The target is a catechol 2,3-dioxygenase-like lactoylglutathione lyase family enzyme from Actinomycetes, possibly a single domain of it.

Target sequence: MNHFTSIHTVGIPVADQDRALAFYTNTLGLTLLSDTPLPQLAGRWIVLTTGAGASLALTPAADGEPVGRDTGVRLGTTDAAAAHAALGDAAGDLLAWPGVPPMFSFTDPDGNTLYVVQD

Starting minibinder: LSEEDRREYRRLFARLAEKAVRKEQSERAARKALRSIKTMFRFSSVPRRELRQIFLEGFEDLRAEVPAEKIDPERAVEVLRRFGEKN

Predicted starting complex, target first:
Amino acid sequence: MNHFTSIHTVGIPVADQDRALAFYTNTLGLTLLSDTPLPQLAGRWIVLTTGAGASLALTPAADGEPVGRDTGVRLGTTDAAAAHAALGDAAGDLLAWPGVPPMFSFTDPDGNTLYVVQD
Amino acid sequence: LSEEDRREYRRLFARLAEKAVRKEQSERAARKALRSIKTMFRFSSVPRRELRQIFLEGFEDLRAEVPAEKIDPERAVEVLRRFGEKN
Repeated sequence: MNHFTSIHTVGIPVADQDRALAFYTNTLGLTLLSDTPLPQLAGRWIVLTTGAGASLALTPAADGEPVGRDTGVRLGTTDAAAAHAALGDAAGDLLAWPGVPPMFSFTDPDGNTLYVVQD
Repeated sequence: LSEEDRREYRRLFARLAEKAVRKEQSERAARKALRSIKTMFRFSSVPRRELRQIFLEGFEDLRAEVPAEKIDPERAVEVLRRFGEKN
């Protein structure tokens, strides 16, 4: 029996929430859903969307918490080549191999790795 | 995995491995190539043992085609450790 309805939110720990927000909204083009202070946690609740599916939360990394991880997050796109061009230096090679649609990796300013896949 | 598809994997691995190990490549470019190889390993439907075998074949193709003096031995060791070893 499936008790779940969706993947609600995926957290991405970042060291600098302002720098990350700028990257994810300006460079990547995601939409900001909320940005609310969390004063007792010395951070903010920042939630982003592509317009569909799970949202991404840019979470403040605690002291000593590693950032720059391979998050495994795969963002879907209708045009991987256009997305690749827009991400420039942040992006790895645009790849296509048998059985896999066009895709590439990219890094955010804190070194977290994410992926883009066409379709 | 068809023989044609296998050859495409092999060619791509050879090309990416060359970018990762050539002395002329900046550290940034070499690192991007490593990330591309990792992407293939992470998201391929091919069993990891078989992918490793294909990667090693591609690496041997690279060695046959690129003069040894153009290959950075430390980079080559790192690439083989990450993708060629049974772990």

All structures and binding outcomes here are computed predictions, with no affinity measurements behind them.

The first variant, L12N+R35S, was predicted to improve binding greatly over the starting design. In the binder's first helix, Asn12 lay against target Trp97 as leucine had, and Phe13 and Leu16 now joined it. In the second helix, Ser35 kept arginine's hydrogen bond to target Ser105 but gave up the packing against Ser105 and Thr107. Smaller side chains may have let the helices settle closer, though neither mutation can be credited alone. Both were carried forward, and this design became the reference.

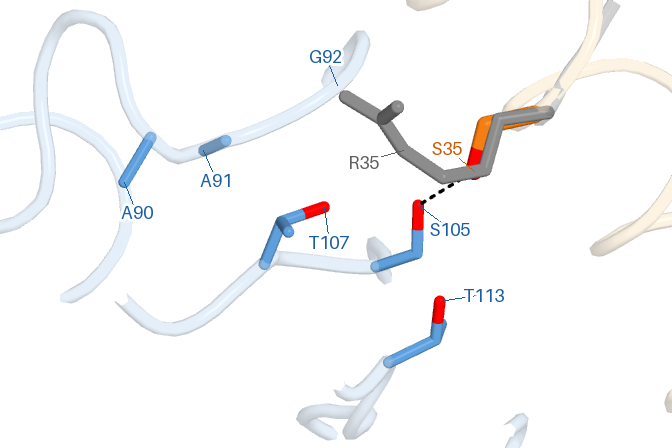
R35S near target Ser105 and Thr107, with the old side chain in gray, the new one in orange and target residues in blue. The close-ups each come from a single predicted structure, whose polar contacts are dashed; the text counts only contacts that most of the models share.

E8A+F43E was computed to be strongly unfavorable, and no reliable complex emerged. Binder Glu8 had rested on target Pro98, while Phe43, in the second helix, had covered target Arg74, Met103 and Tyr115. Putting a charge on that largely nonpolar patch was plausibly costly, but Ala8 may have contributed.

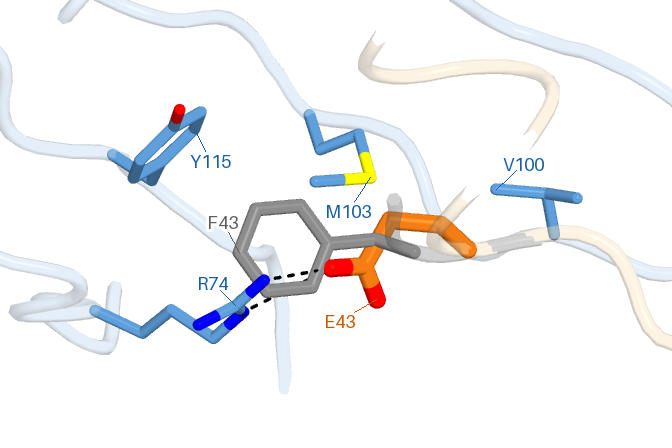
F43E beside target Arg74, Val100, Met103 and Tyr115.

F13A was predicted to impair binding severely, leaving the binder's placement uncertain. Its Phe13 had packed against target Trp97. A methyl group covers little of an indole, so the lost ring probably supported that contact, the binder's own fold, or both.

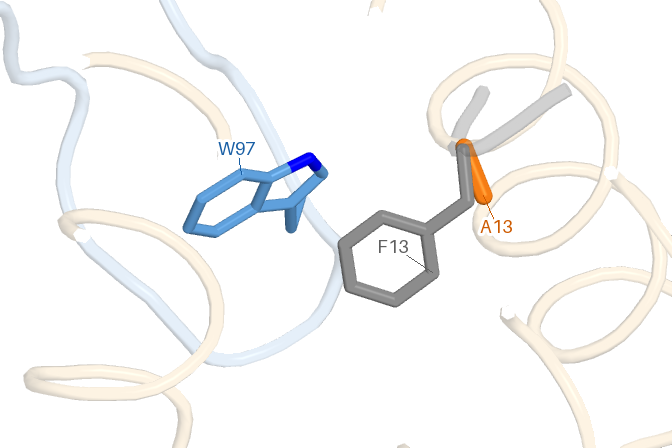
F13A next to target Trp97.

For E8L+S44I, the computed effect was unfavorable. Binder Leu8 still met target Pro98, and Ile44, in the loop after the second helix, packed on target Val100, which serine had only grazed. These contacts do not explain the setback.

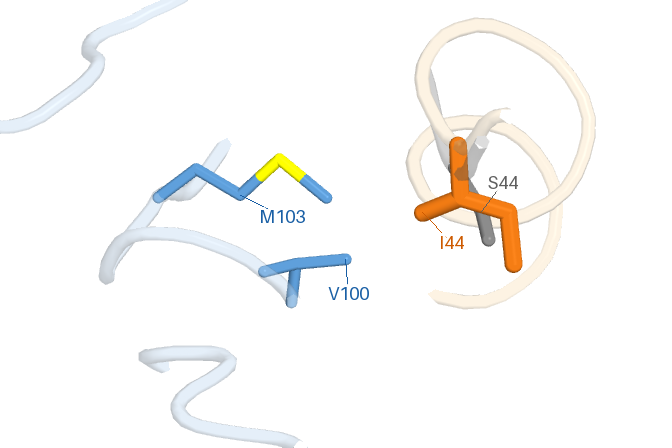
S44I with target Val100 and Met103.

L16F+R28L came out strongly unfavorable in the calculation, without a trustworthy binding mode. Binder Leu16 had fitted against target Asp93 and Trp97, and Arg28, in the second helix, had bonded to both the carboxylate and the backbone of target Asp89. Phenylalanine may have crowded the first site, and leucine can form neither bond at the second.

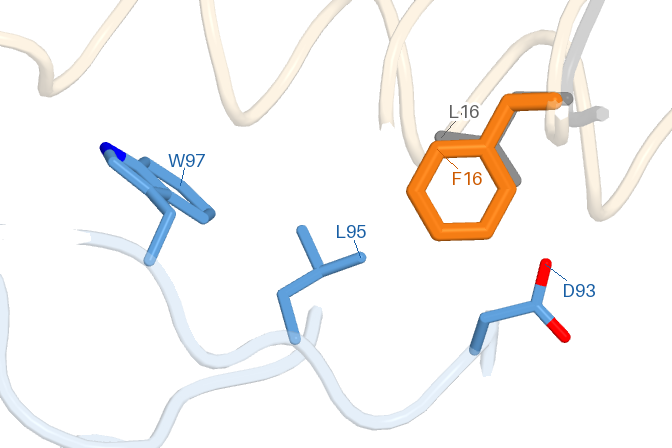
L16F near target Asp93, Leu95 and Trp97.

With S36K, binding was predicted to be badly impaired, and the complex could not be modelled with confidence. Binder Ser36, in the second helix, had hydrogen-bonded to the backbone of target Asp93. Such a short side chain implies a close approach, probably leaving no room for lysine despite the nearby negative charge.

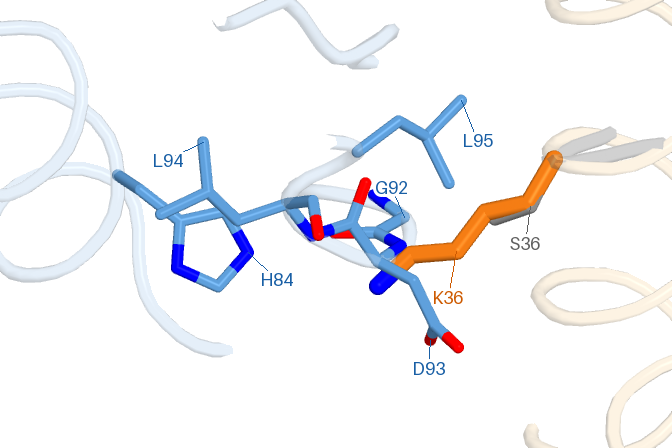
S36K laid onto the earlier design's pose, among target His84, Gly92, Asp93, Leu94 and Leu95.

R28K left predicted binding essentially unchanged, so the reference kept arginine. Binder Lys28 preserved the salt bridge to target Asp89 but lost the backbone hydrogen bond and the packing there. The charge pair apparently sufficed.

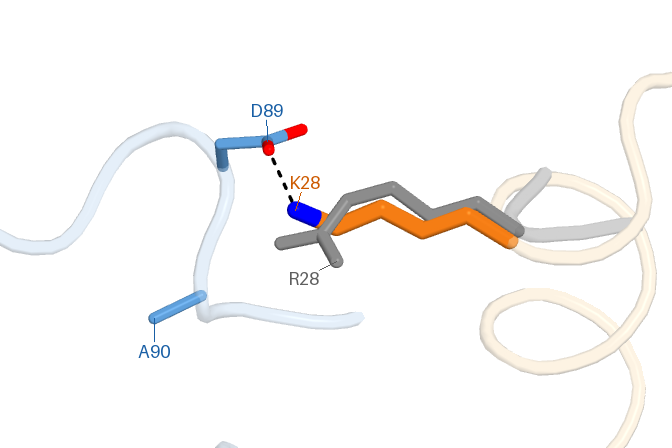
R28K beside target Asp89 and Ala90.

F13W+M40F was predicted to impair binding greatly. Binder Trp13 still touched target Trp97, and Phe40, in the second helix, added target Val100 to methionine's contacts with Leu95 and Trp97. Two larger rings around the same tryptophan may have overfilled the space, although the contacts themselves show no defect.

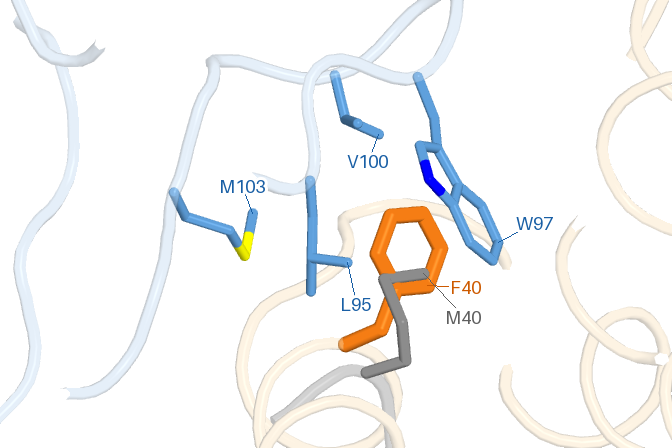
M40F among target Leu95, Trp97, Val100 and Met103.

On its own, F43I was computed to be highly unfavorable. Binder Ile43 retained target Arg74 and Met103 but no longer reached Tyr115. Farther away, binder Lys19 lost its salt bridge to target Asp93, and Leu16 its packing on that residue. Hydrophobicity alone seemed insufficient: a short, branched side chain may fit poorly where a flat ring lay.

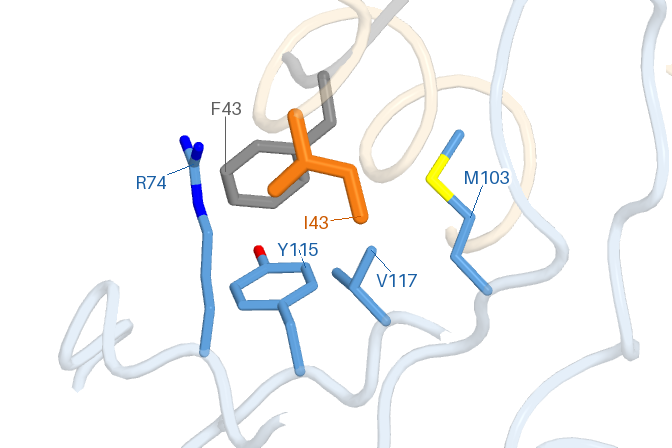
F43I with target Arg74, Met103, Tyr115 and Val117.

Y9W was predicted to improve binding. In the binder's first helix, Trp9 kept tyrosine's packing on target Trp97 and Pro98 and its hydrogen bond to the Pro98 backbone, while also reaching Val100. The indole presumably covered more of this nonpolar loop without sacrificing a hydrogen-bond donor. This variant became the reference, carrying Trp9, Asn12 and Ser35.

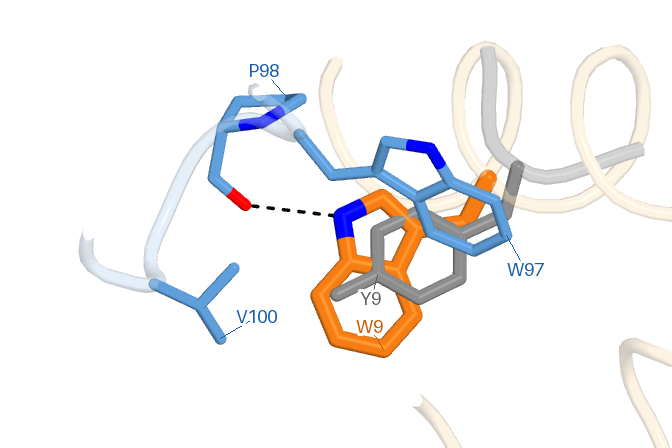
Y9W against target Trp97, Pro98 and Val100.

The calculation rated L16A unfavorable. Binder Leu16 had packed against target Asp93 and Trp97, whereas alanine made no lasting contact. The salt bridges from binder Lys19 to target Asp93 and from Lys32 to target Asp89 also disappeared, suggesting that leucine helped seat its charged neighbors.

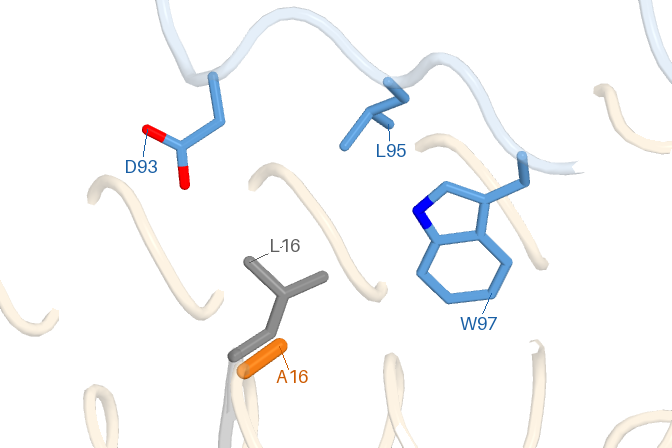
L16A near target Asp93, Leu95 and Trp97.

W9L+R42N was predicted to impair binding heavily and yielded no dependable arrangement of the chains. Leucine lacks the broad ring and side-chain donor that binder Trp9 had offered the target's Trp97 loop. Neutral Asn42, in the second helix, could not replace arginine's salt bridge to target Asp70. Either loss could have been responsible.

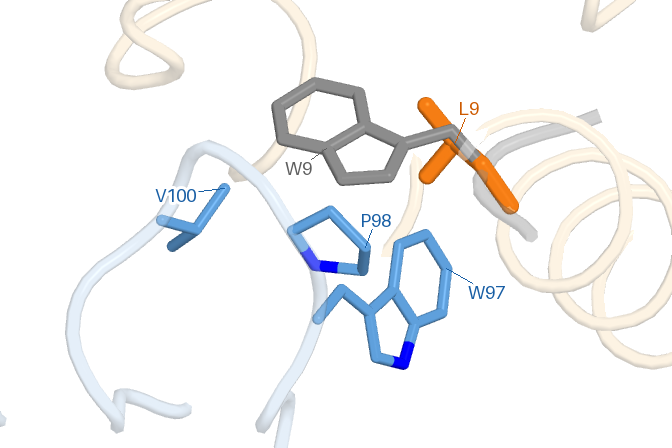
W9L beside target Trp97, Pro98 and Val100.

R42L+F43D was computed to be very unfavorable. Binder Asp43 formed a salt bridge with target Arg74 and touched Met103, but neither it nor binder Thr39 packed on target Tyr115 any longer. Leu42 gave up the salt bridge to target Asp70 and merely brushed Arg74. The new charge pair apparently could not repay these losses.

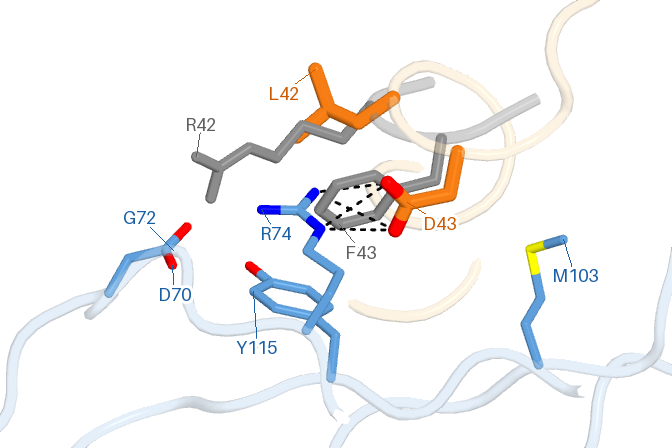
F43D and R42L with target Asp70, Gly72, Arg74, Met103 and Tyr115.

Under W9Y+E74G, predicted binding was impaired. Returning to tyrosine removed the binder's reach from position 9 to target Val100, consistent with the earlier gain from tryptophan. Binder position 74, in the fourth helix, had no persistent target contact before or after, though glycine could have loosened that helix.

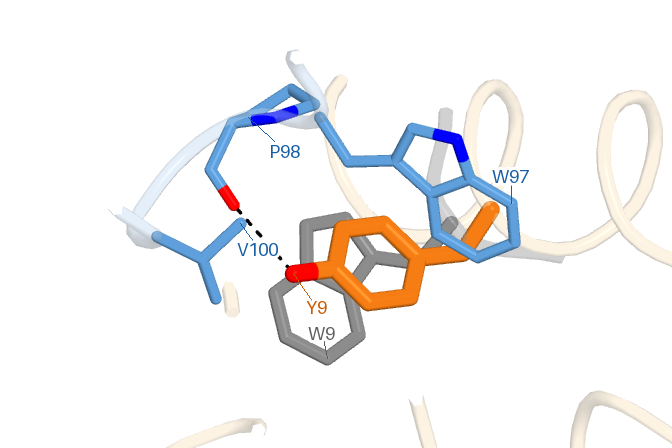
W9Y against target Trp97, Pro98 and Val100.

F43Q was computed to be unfavorable. Binder Gln43 still packed on target Arg74 and Tyr115 and added hydrogen bonding to Arg74, but the salt bridges from binder Lys19 to target Asp93 and Arg28 to target Asp89 were lost. Keeping Tyr115 covered may explain why glutamine cost less than isoleucine had, although an amide seemed an incomplete substitute for the ring.

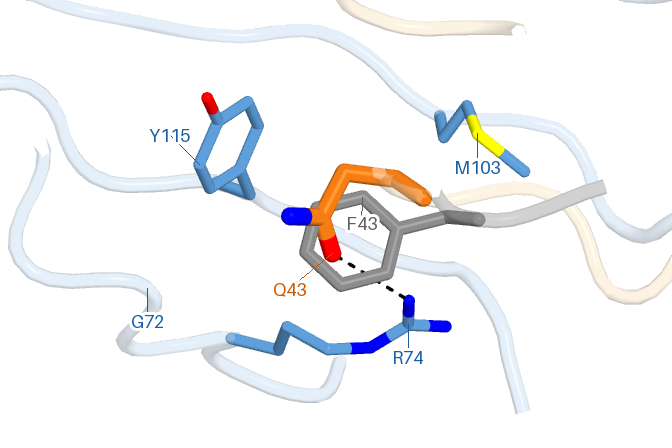
F43Q among target Gly72, Arg74, Met103 and Tyr115.

F13V+K19A was predicted to impair binding sharply. Binder Val13 still touched target Trp97, but Ala19, in the first helix, lost lysine's salt bridge to target Asp93. The hold of binder Arg28 and Lys32 on target Asp89 also frayed. The smaller side chain at 13 and the missing charge may both have mattered.

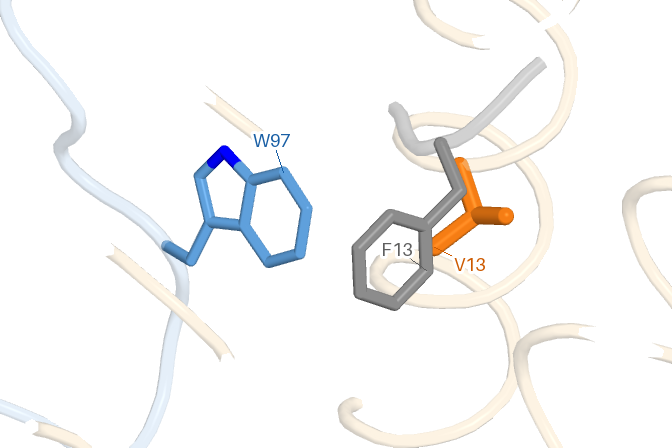
F13V next to target Trp97.

R28Y was computed to be about neutral and was not kept. Binder Tyr28 retained the hydrogen bond to the backbone of target Asp89 without the salt bridge. Together with the lysine result, this suggests that either polar link can serve here.

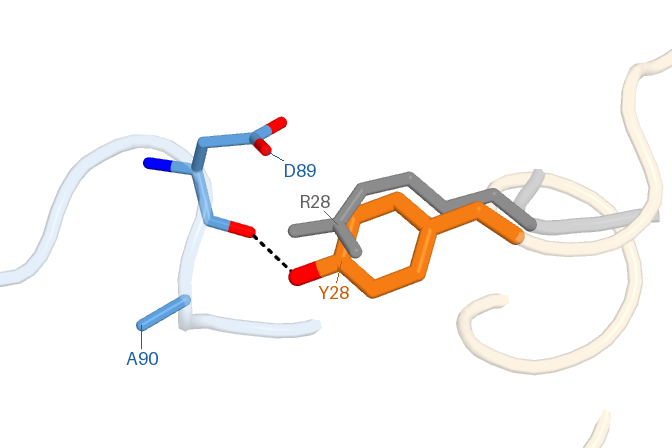
R28Y beside target Asp89 and Ala90.

The best design overall carried Y9W+L12N+R35S. It had a confidently modelled interface and was predicted to bind far better than the starting design.

Final sequence: LSEEDRREWRRNFARLAEKAVRKEQSERAARKALSSIKTMFRFSSVPRRELRQIFLEGFEDLRAEVPAEKIDPERAVEVLRRFGEKN

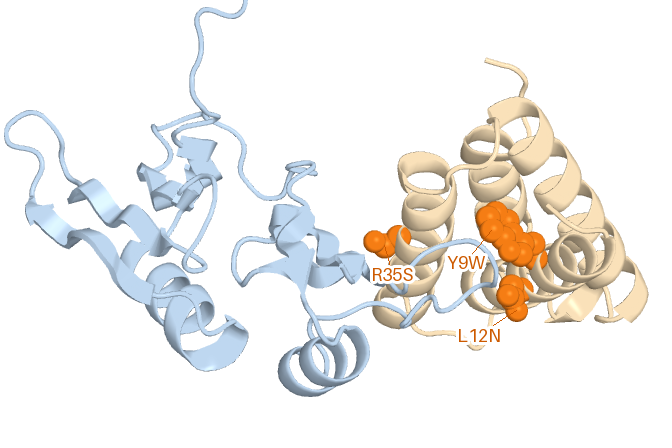
The final complex, with the target in pale blue, the binder in pale orange and the side chains that differ from the start as orange spheres.

The predictions favor a binder that surrounds target Trp97 with well-fitted side chains: tryptophan at 9, also reaching target Pro98 and Val100, phenylalanine at 13, leucine at 16 and methionine at 40. At the neighboring patch, they favor binder Phe43 over target Arg74 and Tyr115, with Thr39 against target Leu95, Met103 and Tyr115. Binder position 36 appears to need a small polar residue, while Asn12 and Ser35 are supported only as a pair.

The favored design also meets the target's acidic residues with positive charges: Lys19 at Asp93, Arg28 and Lys32 at Asp89, and Lys38 and Arg42 at Asp70. Their individual importance is less certain, and position 28 tolerated both lysine and tyrosine. The predictions argue against shrinking binder residues 13 or 16, putting a long side chain at 36, enlarging 13 and 40 together, or exchanging Phe43 for a branched, polar or acidic residue, even one that gains a bond to target Arg74.